Student: The target is the B12-binding domain of an uncharacterized 20.5 kDa protein from the bchF-crtJ intergenic region of Rhodobacter capsulatus: GATVLLIVPPGEQHTLGALIVAMELRRRGVSVRIVFAPGLSDLSRLMATTRFDAALITVGSMDRVEICAKLVKTLSSLTKGRMRVAIGGAIVSQRAEALARTGADLVTNDLSLVISEFSLV

The starting binder is a nanobody: QWQLVESGGGLVQAGGSLRLSCTASGRTFSTKYQGWYRQTAGNEREWVAFIFRGGNPLYADSVKGRFTISRDNAKNTVYLQMNSLKPEDTAVYYCARIVYDEELGSLVTYWGQGTPVTVSS

Backbone model:
């Protein structure tokens, strides 16, 4: 099955929420690697040592759009635009347009949509 | 080269309907999403609706429930069905495509020429 990198951005405090997302993805047949507050070197090492089919950034705080943009840009640079990236979390309900402009391939809280659109199972 | 052509604008009475179309011609790159913005004189362009590559839509709160974005991939066309129009919907409507440009290493937005919509009371 597919392998997803689940990213909790720097400064984000919803660790339990991220674990619940990972459990739900695993229950649906997706292999998940969780990373907390990764920097460039962390992401570079992850991309060099594991093949990920997609990334999911999970965000609770409303002021994290710039951090999401930086993560999307970093992932795109490291994978030459090949990796598909989704953004989810509480931020989506109020900041969806700004999140879409980061270059993410999908902005949603619907995990079934992420799975189907990225062909993860 | 991208060329975006809008059509379907015009004059309509409040409560009426219009359907805008945006057809792209030229070479197709990896489009992240497509959408509609609108602009009144002296103001910045306001986001109206997006449709992601996979077909999932997003709407601004001011148009939710009244406008529907859709697409026909065979015709390389995105539509905006506008129902229950109000005088405050009066604007020039612009379609946009956001693509990843591999040579620039960045996102690029291509804009259409705009199609005027006037809603009379």
């Amino acid at each position: 099955g597919a392998t997803v990198l689940l990213i909790v951005p720097p400064g984000e405090q919803h660790t339990l929420g991220a674990l619940i997302v990972a459990m739900e993805l695993r229950r649906r047949g997706v292999s998940v690697r969780i990373v907390f507050a990764p920097g460039l070197s962390d992401l570079s090492r992850l991309m060099a040592t594991t093949r990920f089919d997609a990334a999911l950034i999970t965000v609770g705080s409303m002021d994290r759009v710039e951090i999401c943009a930086k993560l999307v840009k970093t992932l795109s640079s490291l994978t030459k635009g090949r990796m598909r990236v989704a953004i989810g979390g509480a931020i989506v309900s109020q900041r969806a347009e700004a999140l879409a402009r980061t270059g993410a391939d999908l902005v949603t809280n619907d995990l079934s949509l992420v799975i189907s659109e990225f062909s993860l199972v | 080269q991208w060329q975006l052509v809008e059509s379907g604008g015009g004059l309509v009475q409040a409560g009426g309907s219009l359907r805008l179309s945006c057809t792209a011609s030229g070479r197709t790159f990896s489009t992240k999403y497509q959408g509609w913005y609108r602009q009144t004189a002296g103001n910045e362009r306001e986001w109206v609706a997006f449709i992601f590559r996979g077909g999932n839509p997003l709407y601004a709160d001011s148009v939710k429930g009244r406008f529907t974005i859709s697409r026909d991939n065979a015709k390389n066309t995105v539509y905006l069905q506008m129902n229950s129009l109000k005088p405050e919907d009066t604007a020039v409507y612009y379609c946009a495509r956001i693509v990843y440009d591999e040579e620039l290493g960045s996102l690029v937005t291509y804009w259409g020429q705009g199609t005027p919509v006037t809603v009379s009371s």

Where is the site?

Tutor: Numbering each chain sequentially, it includes the target's helical Lys73, Ser76, Ser77, Glu97, Ala100 and Arg101, loop residues Gly103 and Asp105, and strand residues Leu106 and Val107. The starting nanobody has no reliable pose. All structures and binding outcomes here are computed, not measured.

Student: True or false: Y33F, I98L and Y100W together strengthen binding.

Tutor: True, predicted binding improves greatly, and this mutant becomes the current lead. A defined pose appears: Phe33 in CDR1 rests against target Ala100 and Arg101, while CDR3's Leu98 meets target Arg101 and Trp100 meets Ser76. Nonpolar packing plausibly suits this surface, but no single change can take the credit.

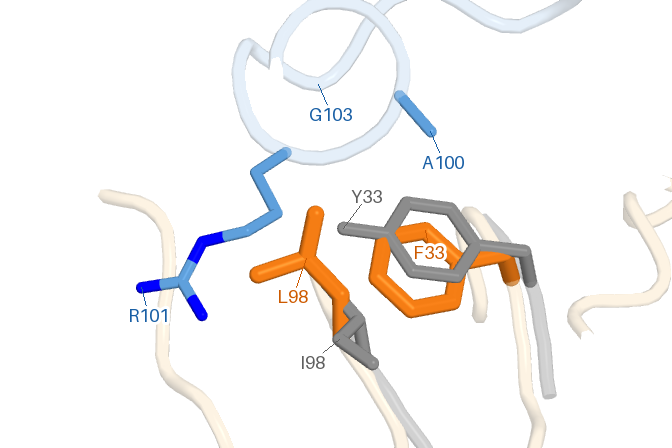
Y33F and I98L near target Ala100, Arg101 and Gly103, with old side chains gray, new ones orange and target residues blue. Only one of the repeated predictions is pictured each time, with dashes for its possible hydrogen bonds; a bond that most other predictions lack is treated as absent in the text.

Student: Is F52Y, in CDR2, an upgrade over the current lead?

Tutor: No, it's a large predicted downgrade. Phe52 lies against target Ala100 and Val107, and with tyrosine there is no dependable pose. That nonpolar patch may leave the added hydroxyl without a partner.

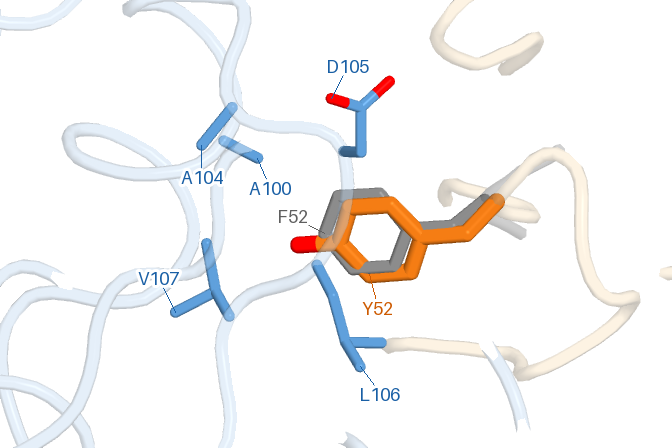
F52Y beside target Ala100, Leu106 and Val107.

Student: Would F52V improve, impair or maintain binding?

Tutor: It is expected to impair it severely. The pose again becomes uncertain, perhaps because valine is too short to cover the same patch. Phe52 stays.

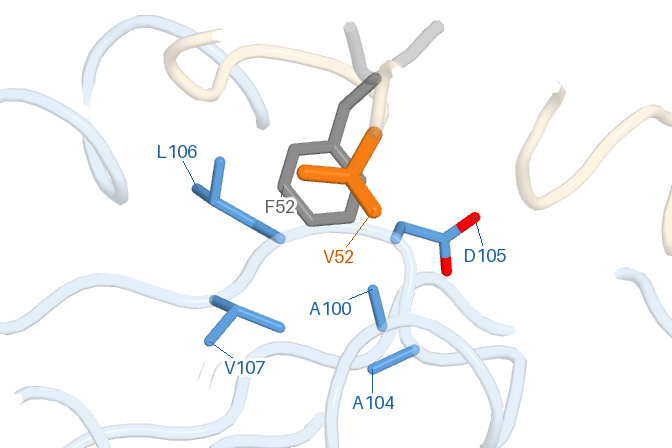
F52V beside target Ala100, Leu106 and Val107.

Student: True or false: combining K32N, F50K and W100L strengthens binding.

Tutor: False; modelled binding gets far weaker, with no convincing pose. In the lead, Lys32 forms a salt bridge with target Asp105, Phe50 covers target Glu97 and Ala100, and Trp100 meets target Ser76. Removing two aromatics and that bridge may be too much at once.

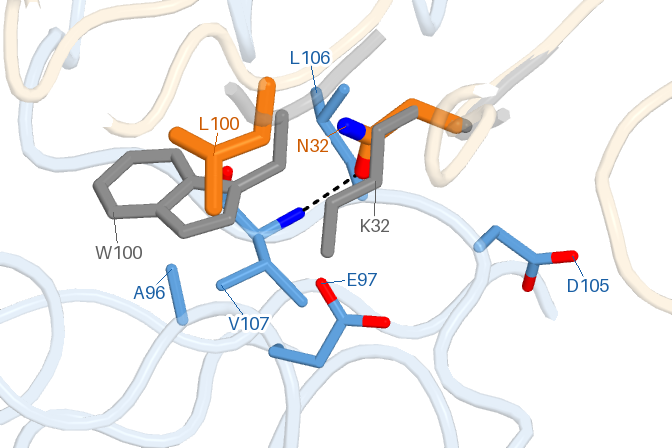
K32N and W100L, with the old binder laid onto the new pose and target Glu97, Asp105 and Val107 drawn.

Student: Is K32S with F33M an upgrade?

Tutor: No, it's a predicted sideways move, so the lead stands. Ser32 gives up the bridge to target Asp105, and Met33 keeps target Ala100 but loses Arg101. New contacts may compensate: binder Trp47 and Phe50 reach target Ala96 and Arg101 respectively, and binder Asn56 hydrogen-bonds to target Glu117.

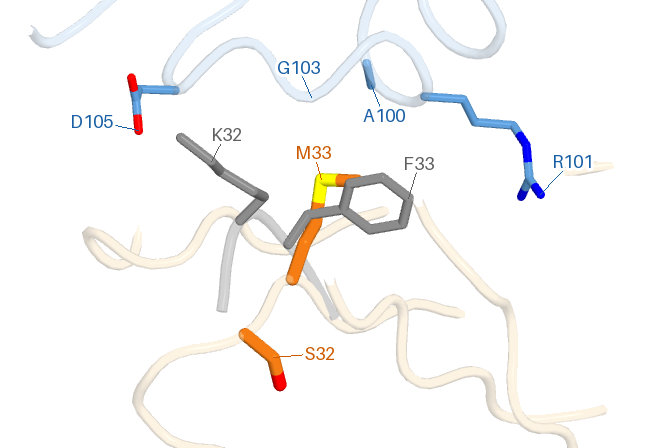
K32S and F33M near target Ala100, Arg101 and Asp105.

Student: What's your estimate for K32R with R53D?

Tutor: A large predicted impairment, so neither is kept. The lead's Lys32 pairs with target Asp105 and its Arg53 grazes target Arg84, but the mutant has no trustworthy pose. Both new charges look compatible, so these contacts don't explain the result.

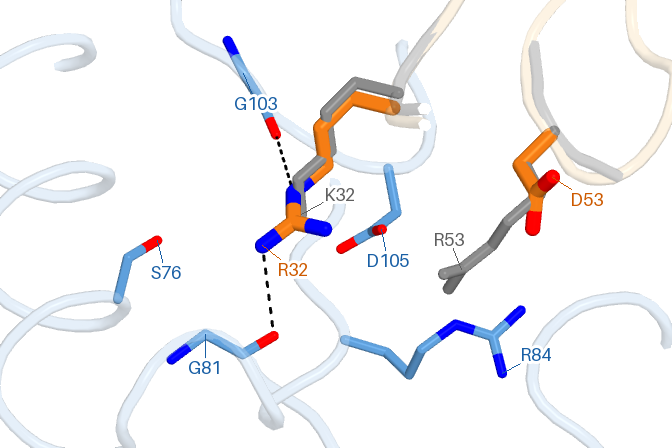
K32R and R53D with target Arg84, Gly103 and Asp105.

Student: True or false: S106D in CDR3 strengthens binding.

Tutor: True, computed binding improves, and the lead takes on this change. Binder Ser106 has no consistent partner, whereas Asp106 forms a salt bridge with target Lys73. Pairing with that positive charge probably explains the gain.

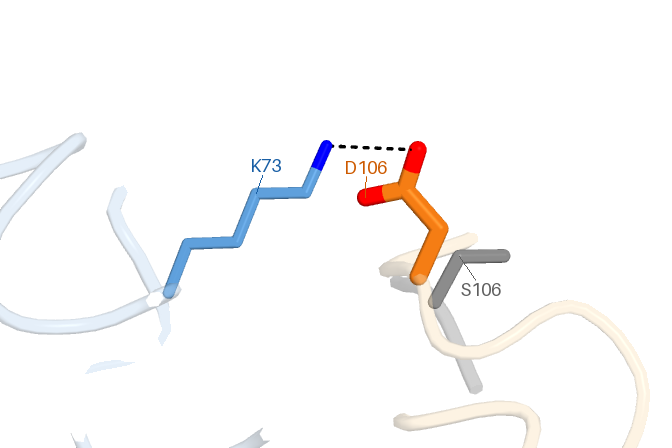
S106D and target Lys73.

Student: Is T109D, also in CDR3, an upgrade?

Tutor: Yes, it's a predicted upgrade and becomes the current lead. Thr109 only brushes target Arg101, while Asp109 makes a salt bridge to it, again suggesting a benefit from complementary charge. Binder Trp100 also picks up target Gly81.

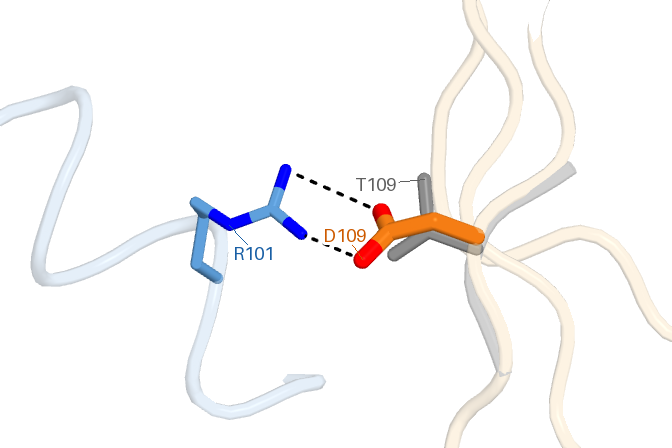
T109D and target Arg101.

Student: Would L58V with G105D improve, impair or maintain binding?

Tutor: It is expected to improve slightly, and both changes carry forward. In CDR2, the shorter Val58 nearly lets go of target Ala96. In CDR3, Gly105 only skims target Lys73, whereas the binder's new Asp105 sits against target Ser77 and hydrogen-bonds to it. Their contributions can't be separated.

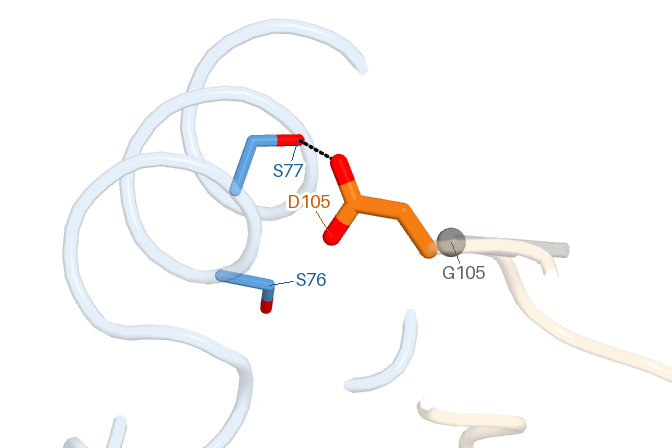
G105D near target Ser76 and Ser77.

Student: True or false: N56H in CDR2 strengthens binding.

Tutor: True, predicted binding improves slightly, giving a new lead. Like Asn56, His56 contacts target Leu106 and Leu113, but it drops Glu117. Its ring may fit the leucines better. Binder Arg53 also no longer sits close to target Arg84, possibly easing repulsion.

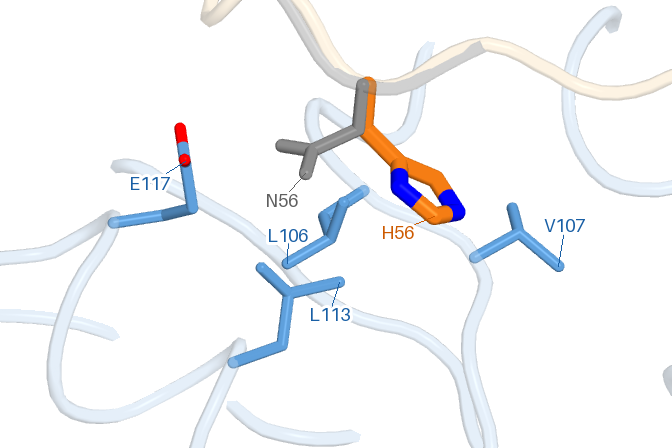
N56H among target Leu106, Leu113 and Glu117.

Student: Is the binder change D105P an upgrade?

Tutor: No, it's modelled as a sideways move, and aspartate stays. Proline loses the backbone hydrogen bond to target Lys73 and the contacts with Ser77, while binder Arg53 approaches target Arg84 again. Apparently these interactions count for little overall.

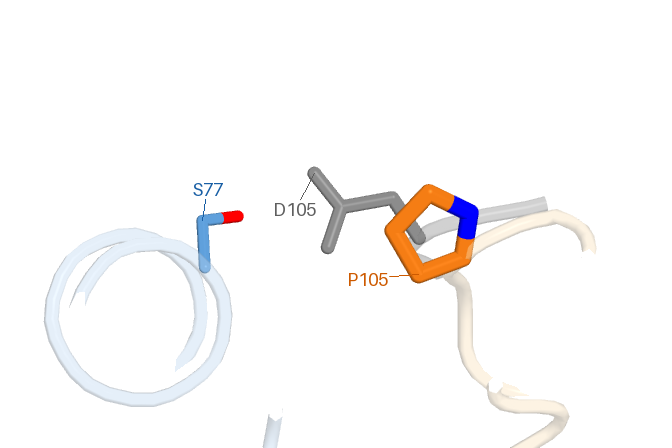
D105P and target Ser77.

Student: How would you estimate the effect of G54S in CDR2?

Tutor: It is predicted to impair binding, so Gly54 stays. Glycine scarcely reaches target Glu117, whereas serine presses against it, and binder Arg53 nears target Arg84. The loop may need glycine's small size or backbone freedom more than extra contact.

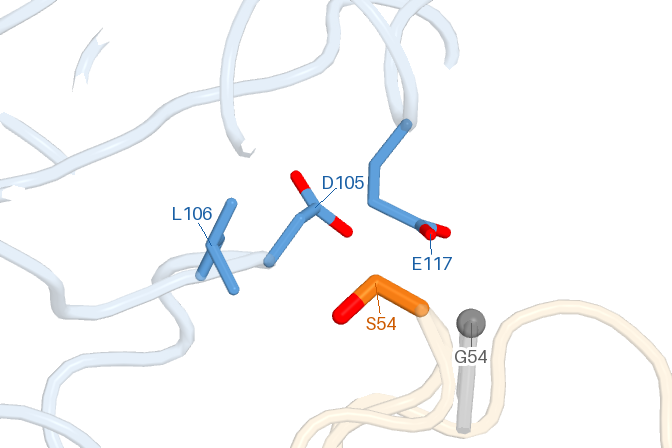
G54S near target Asp105, Leu106 and Glu117.

Student: True or false: R53G, G54S and V108L together strengthen binding.

Tutor: False; computed binding gets weaker, and none is kept. Gly53 and Ser54 only graze the target around Asp105, and binder position 108 has no steady partner either way. Binder Trp100 and Glu102 gain target Lys73 and Lys80 respectively, but Phe33 loses target Arg101. G54S is a plausible contributor, given its result alone.

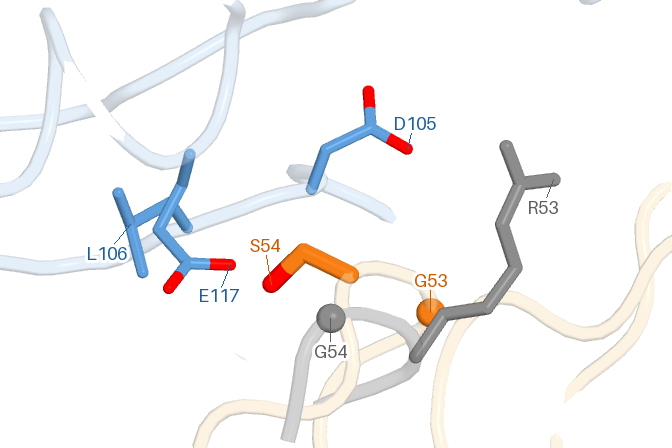
R53G and G54S near target Asp105, Leu106 and Glu117.

Student: Is S30N with G54S an upgrade?

Tutor: No, it's a predicted downgrade, leaving the lead unchanged. Unlike Ser30, CDR1's Asn30 hydrogen-bonds to the backbone of target Gly81, and binder Glu102 reaches target Lys80. But Ser54 again lies against target Glu117, and the gains seemingly fail to offset losing glycine.

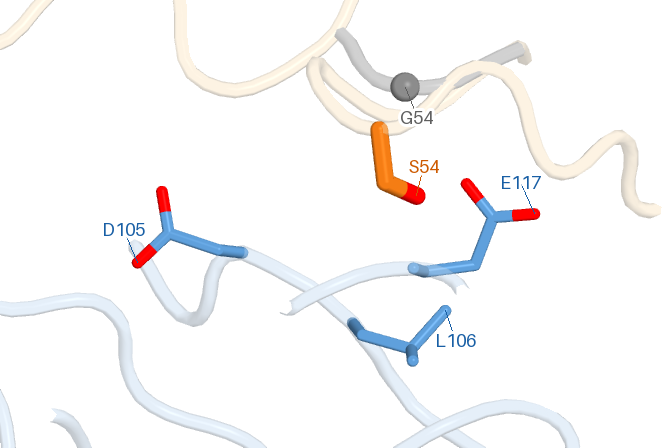
G54S with target Asp105, Leu106 and Glu117.

Student: Would F33E with W100A improve, impair or maintain binding?

Tutor: It is expected to impair it greatly, so neither is adopted. In the lead, Phe33 covers target Ala100 and Arg101, and Trp100 spans target Ser76, Ser77 and Gly81. Without those rings no reliable pose emerges, probably because too much packing surface is gone.

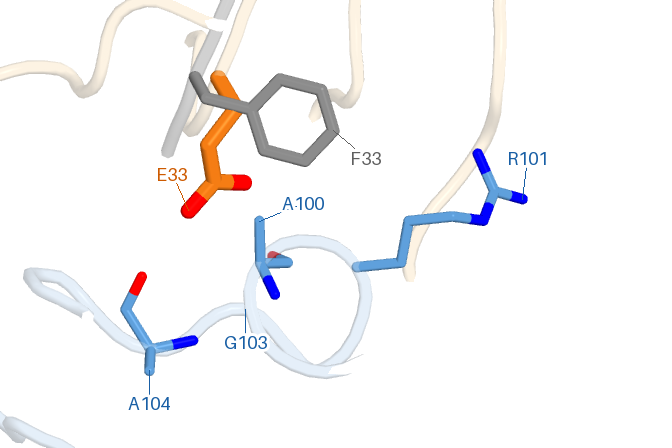
F33E near target Ala100, Arg101 and Gly103.

Student: Which design is best overall?

Tutor: The one carrying Y33F, N56H, L58V, I98L, Y100W, G105D, S106D and T109D: QWQLVESGGGLVQAGGSLRLSCTASGRTFSTKFQGWYRQTAGNEREWVAFIFRGGHPVYADSVKGRFTISRDNAKNTVYLQMNSLKPEDTAVYYCARLVWDEELDDLVDYWGQGTPVTVSS

Its interface is confidently modelled, and its predicted binding is far better than the start's.

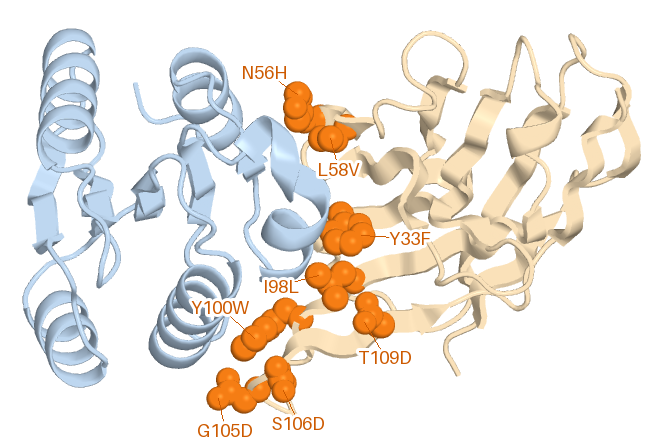
The final complex, with the target pale blue, the binder pale orange and side chains that differ from the start as orange spheres.

Student: So what does this target want from a binder?

Tutor: The predictions favor an aromatic cluster around target Ala100, made of binder Phe33, Phe50 and Phe52, with Phe52 extending to the target's Leu106 and Val107. Framework Tyr37 hydrogen-bonds to target Glu97 and Arg101, and Trp47 also rests on Glu97. Binder Leu98 and Leu107 meet target Arg101 and Gly103 respectively, Trp100 covers the target's Ser76 region, and His56 brings a small gain beside target Leu106 and Leu113.

They also favor acidic CDR3 side chains facing positive charges: binder Asp106 for target Lys73, and Asp109 for target Arg101. Binder position 105 accepts aspartate or proline, and positions 32 and 33 tolerate serine and methionine together.

They disfavor tyrosine or valine at binder position 52, serine in place of Gly54, the K32R and R53D pair, and combinations that strip several aromatic side chains from the interface.